The target is a putative ATPase from Bacilli, possibly a single domain of the full protein. The binder is a 91-residue minibinder, docked on a site made of helices and loops.

Target sequence: MLNQYTAITTKIRGMRGKLLKKEDYLNLSYLNSEAEIASYLKRHPGYQHVLAHVVENKVTRFELEGLLNSSIYEDYNKLFRFANFKQRKFLQIHAITYEVIVLKKFLRRAFNVADIYQEVGNEFLDFLSRHSRLDLETLQNARTLEQFRESLIESRYYRPLKLLENIQNPTLFDYESALDTYAFTAIWQEKNKLINKKERKTFEKIYGMQFDLLNIVFIYRYKKFYDLPAEQIASLLIPINYRLKPDKIQMLIEAHNQDEFWKIIETTIYAKYVEDFRNQSSLDMFYEKLMDEVIKGREKEAPYSAAAMYAYLHDKEKEVALITRIIEAIHYGRDKARIQQVINQKLG

Starting binder: SKDEEEKEEYLNIYKIFQKIIEGIAEEESDNYQELKEKYEYRLLYLFGFLGLEQLKKVLEKVEDKAKEKGMTMEQVFRDDDEIQDIFFIRF

Binder helix 2 initially lies across target F62, L172, F173 and Y226. Helices 3 and 5 meet the target around F225, while helix 4 reaches its Y332 and R334. All structures and binding effects described here are computed, with none measured.

## Mutant 1: Q33F+F49V

With Q33F+F49V, predicted affinity drops sharply. In helix 2, binder Q33 rests on target I116, and F49 nestles among target F173, Y226, L228 and L236. The mutant cannot be placed reliably, so its contacts are unknown. Valine may be too short for that hydrophobic patch, though Q33F could share the blame. The starting design remains the incumbent.

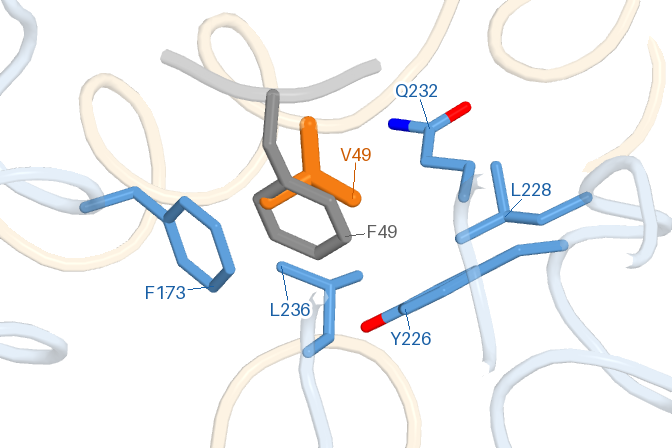
F49V with target F173, Y226, L228, Q232 and L236; close-ups show the old side chain gray, the new one orange and target residues blue. Each close-up shows one of several predicted models, with close polar atoms joined by dashes; the text goes by what most predictions agree on, which may be fewer bonds.

## Mutant 2: N31K+Y45F+Q54N

The call for N31K+Y45F+Q54N is that predicted binding is down. The binder docks differently: position 31 leaves target F62 and only grazes N169, while position 45 trades target F173 and E176 for glancing contact with Y222 and L236. Position 54, in helix 3, loses its already faint contacts. With the whole pose changed, no single mutation can be blamed, and none is kept.

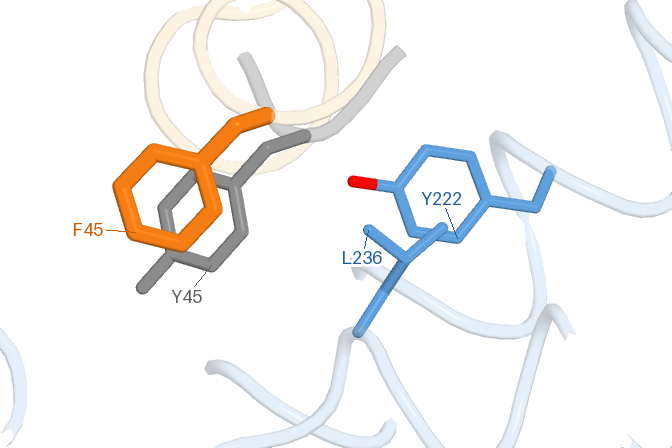
Y45F near target Y222 and L236, with the old binder laid onto the new pose.

## Mutant 3: N31E+E34R

N31E+E34R is predicted to be a better binder than the incumbent. Both helix 2 positions keep their contact with target F62. Binder E31 adds a hydrogen bond to target T60, and R34 extends to target I116 and Y117. The longer side chains plausibly cover more of this surface, and the pair is carried forward.

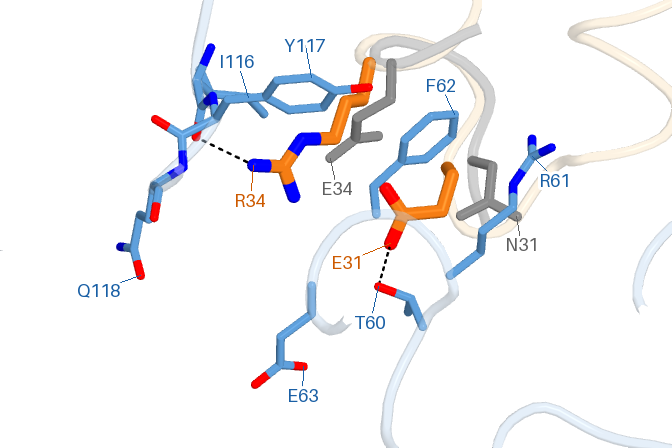
N31E+E34R with target T60, F62, I116, Y117 and their neighbors.

## Mutant 4: K38Y+F49L+D79N

Introduced into this binder, K38Y+F49L+D79N is about neutral for modelled binding. Binder position 38 loses target F62, and uncharged N79 gives up the salt bridge to target R334. Binder L49 loses target L228 but holds F173, Y226 and L236, suggesting that leucine fits this patch. Gains and losses could be cancelling here. The incumbent stays.

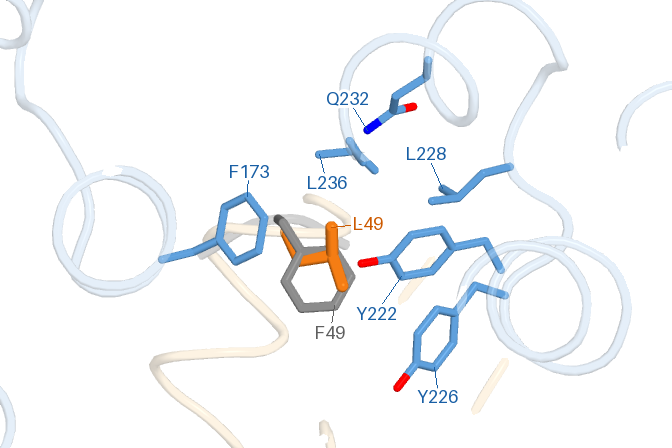
F49L among target F173, Y222, Y226, L228, Q232 and L236.

## Mutant 5: E28K+L35A+D79E

E28K+L35A+D79E is expected to perform far worse than the incumbent. The charge reversal at binder loop position 28 loses a hydrogen bond to target H331, and the small A35 no longer reaches target F62. Binder E79 touches target R334 without the salt bridge that aspartate makes. The pose shifts too, perhaps because several anchors weaken together. The set is dropped.

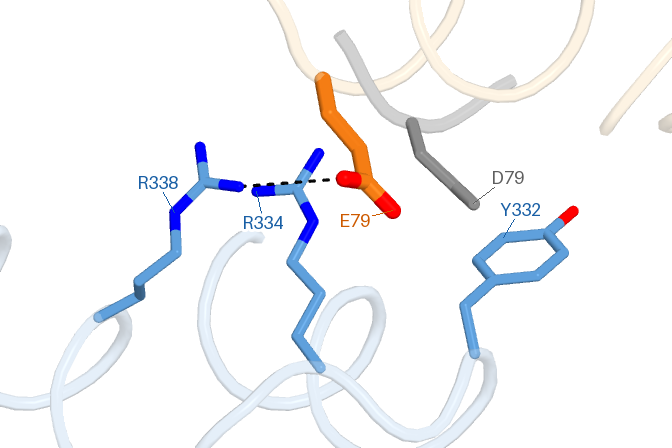
D79E beside target Y332, R334 and R338.

## Mutant 6: E28Q+E31T

For E28Q+E31T, the computed consequence is that binding worsens. Binder Q28 lets go of target H331. The shorter T31 hydrogen-bonds to that histidine instead, but leaves target T60 and F62. One residue now makes contact where two did, which may explain the loss. Neither mutation is kept.

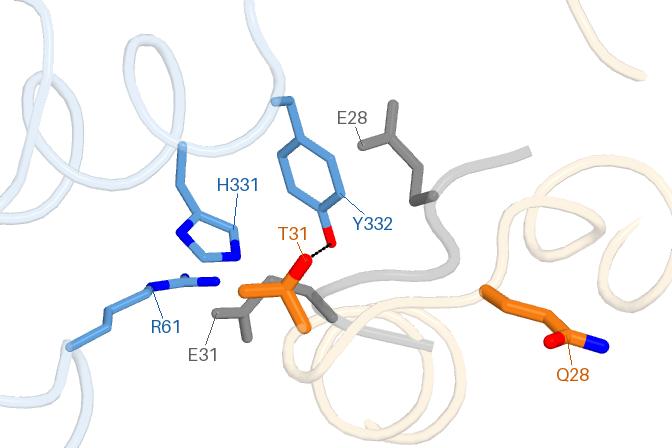
E28Q+E31T near target R61, H331 and Y332, with the old binder laid onto the new pose.

## Mutant 7: E37R+F91L

With E37R+F91L, predicted affinity climbs. Binder E37 touches only target A114, whereas R37 lies along V113, A114 and D115 and hydrogen-bonds to the N112 backbone. Replacing a negative charge near target D115 may also help. At the binder's C-terminus, L91 keeps target L214 and loses F218. The contacts suggest that position 37 matters more, but the effects are not separated. Both mutations enter the incumbent.

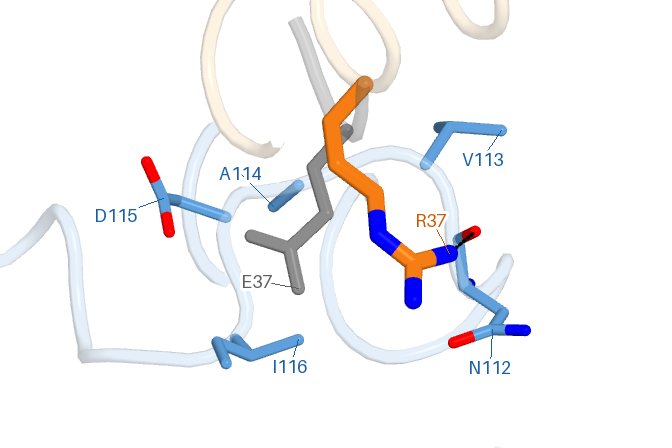
E37R along target N112, V113, A114, D115 and I116.

## Mutant 8: E31R+K38G+F87D

The call for E31R+K38G+F87D is that modelled binding is far down. In a different pose, binder position 31 loses target R61 and H331, and position 38 loses its salt bridge to target E328. Arginine may be repelled by target R61, and glycine may loosen helix 2. A new salt bridge from binder D87 to target K104 does not rescue the mutant, so the incumbent stands.

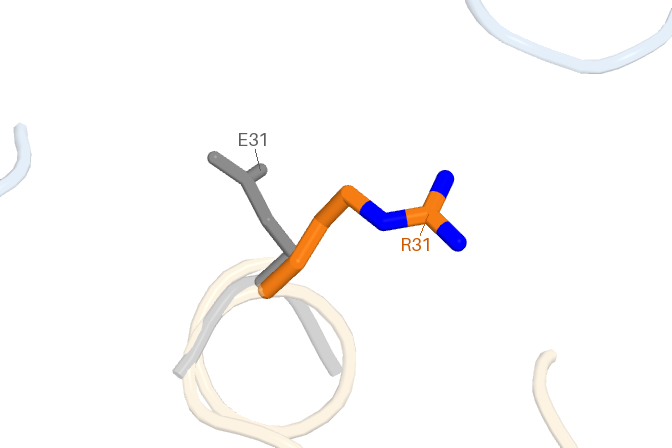
E31R with the old binder laid onto the new pose, and no target residue close enough to draw.

## Mutant 9: R34E+L50Y+E82A

R34E+L50Y+E82A is predicted to be a much poorer binder than the incumbent, and no dependable pose emerges. In the incumbent, binder R34 forms salt bridges with target E65 and D115, so glutamate would probably be repelled. Tyrosine may also crowd the spot where binder L50 meets target Y226, while E82 only brushes target F225. All three mutations are discarded.

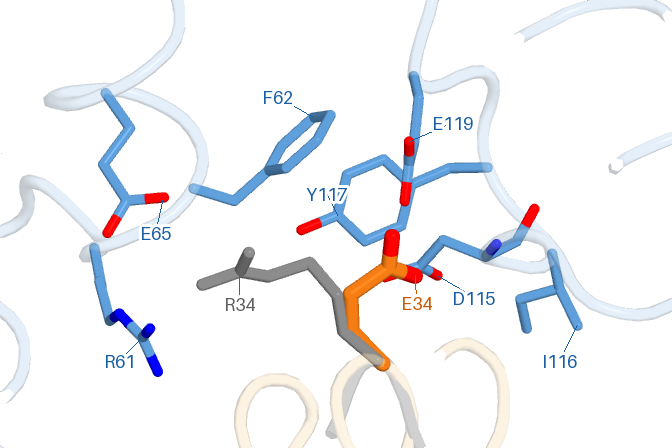
R34E near target R61, F62, E65 and D115, with the mutant laid onto the earlier pose.

## Mutant 10: R37Q+R78Y

Introduced together, R37Q+R78Y are a large setback for predicted binding. Binder Q37 exchanges arginine's broad loop contact for a hydrogen bond to the target I116 backbone. In helix 4, R78 only skims target R334, whereas Y78 settles against target Y332. These contacts do not readily explain so large a loss. The incumbent is unchanged.

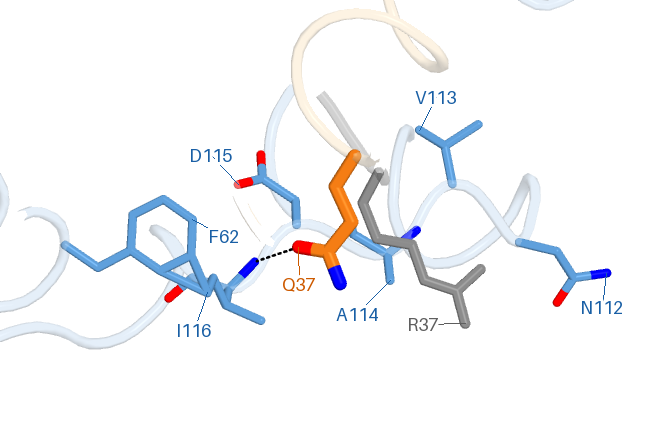
R37Q with target F62 and the loop from N112 to I116.

## Mutant 11: R37Q+I89P

R37Q+I89P is expected to perform on par with the incumbent. Binder Q37 keeps only target A114, while P89, in the C-terminal loop, sits more firmly on target R221 than isoleucine does. Glutamine is therefore tolerable in this company, which casts suspicion on R78Y in the previous mutant, although proline could be offsetting a loss. The pair is not adopted.

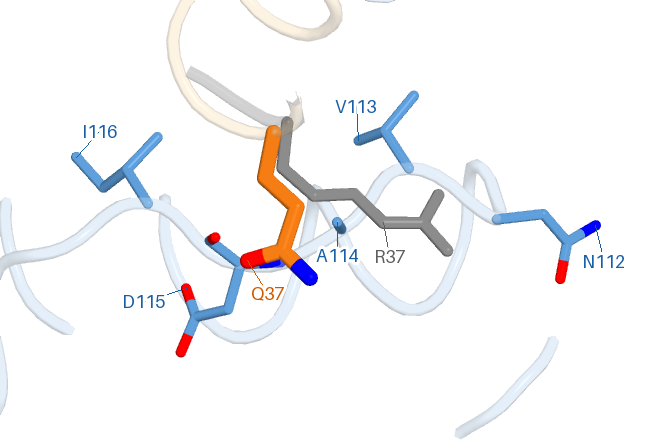
R37Q beside target N112, V113, A114, D115 and I116.

## Mutant 12: R37Q+F49L+I89P

For R37Q+F49L+I89P, the computed consequence is that binding improves. Binder Q37 rests on target D115, and P89 on target R221. Binder L49 retains target F173, Y226 and a backbone hydrogen bond to Q232, and exchanges L228 for L236.

Only F49L separates this from mutant 11, so it earns the credit in this background. Leucine may let the helix seat better, since farther away binder I24 and E31 both gain contact with target Y332. The same mutation brings no net gain in mutant 4, where its partners may mask it. All three mutations are carried forward.

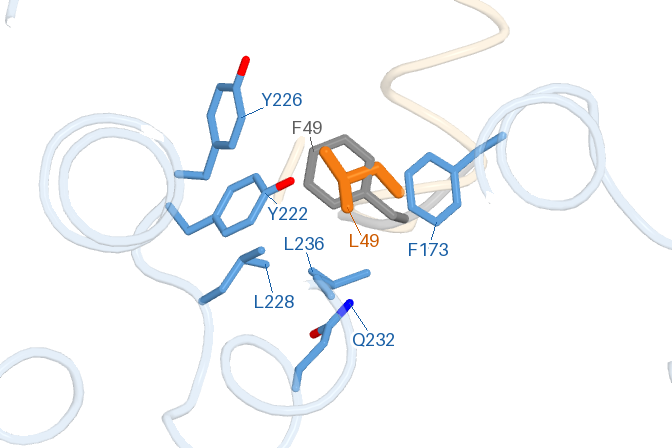
F49L with target F173, Y222, Y226, L228, Q232 and L236.

## Mutant 13: Q37M+Q54E

With Q37M+Q54E, predicted affinity falls steeply, and the binder has no trustworthy placement. In the incumbent, binder Q54 hydrogen-bonds to the target Y226 backbone. Glutamate lacks the amide donor and would bring a negative charge near target D227. Methionine at binder position 37 would put a nonpolar group beside target D115. Either could hurt, and neither is kept.

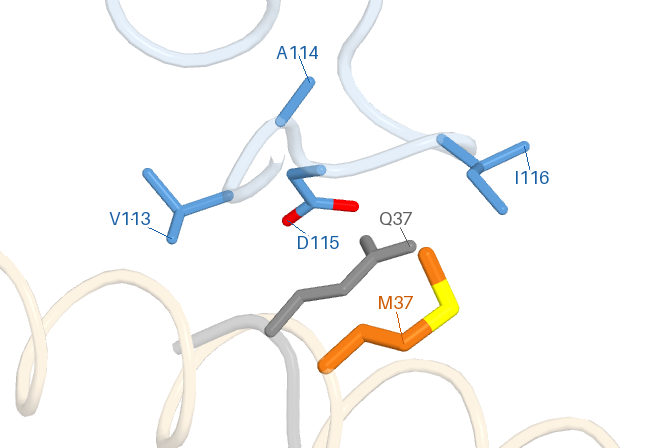
Q37M near target V113, A114, D115 and I116, with the mutant laid onto the earlier pose.

## Mutant 14: Y45L+R78Y

The call for Y45L+R78Y is that predicted binding is heavily down. Local contacts offer little explanation: binder L45 keeps target F173 and E176 and adds L172, while Y78 preserves arginine's contacts with target Y332 and R334. Elsewhere, target Y332 loses binder I24 and its hydrogen bond to binder E31. R78Y is again suspect, though never tested alone. The incumbent stays.

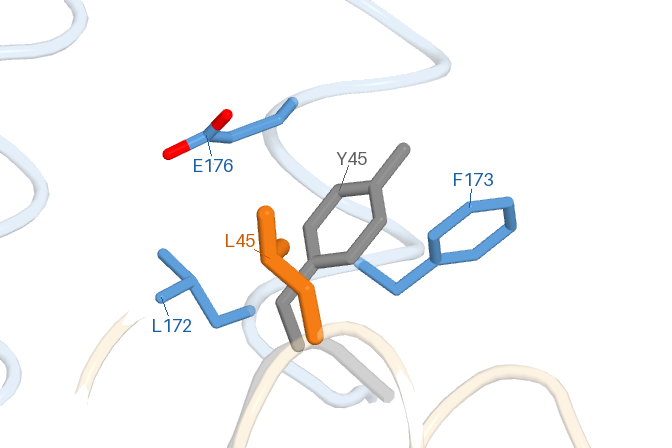
Y45L against target L172, F173 and E176.

## What this target wants

The best design is mutant 12, predicted to bind far better than the start. Relative to the starting binder it carries N31E+E34R+E37Q+F49L+I89P+F91L.

Final binder: SKDEEEKEEYLNIYKIFQKIIEGIAEEESDEYQRLKQKYEYRLLYLFGLLGLEQLKKVLEKVEDKAKEKGMTMEQVFRDDDEIQDIFFPRL

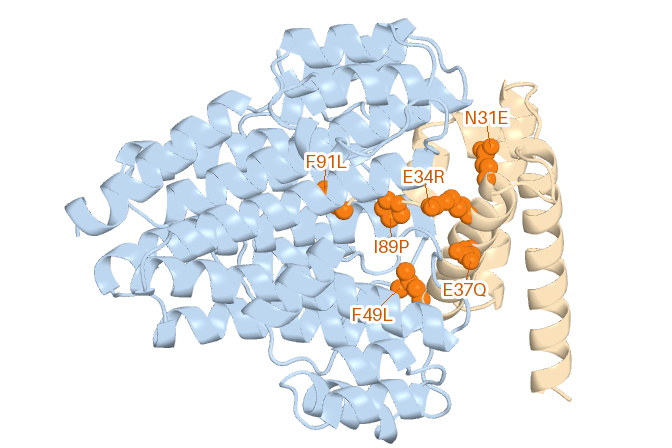
The final complex, with the target pale blue, the binder pale orange and side chains that differ from the start as orange spheres.

The predictions favor a hydrophobic face on binder helix 2. Y41, L44 and Y45 cover the target around L172 and F173, while L46, L49 and L50 gather around target Y226. Leucine at binder position 49 is the best-isolated preference.

Earlier in that helix, they favor long polar side chains: binder E31 to hydrogen-bond with target H331 and Y332, R34 to lie on target F62 and Y117, and glutamine or arginine at 37 beside target D115. Further along, the best model keeps binder Q54 bonded to the target Y226 backbone, R78 on target Y332, D79 paired with target R334 and P89 on target R221.

The predictions disfavor combinations that put a positive residue at binder position 31, an acid at 34 or 54, glycine at 38, valine at 49 or tyrosine at 50 or 78, or that shorten L35 or replace Y45. Each of these comes with other mutations, so treat them individually as cautions.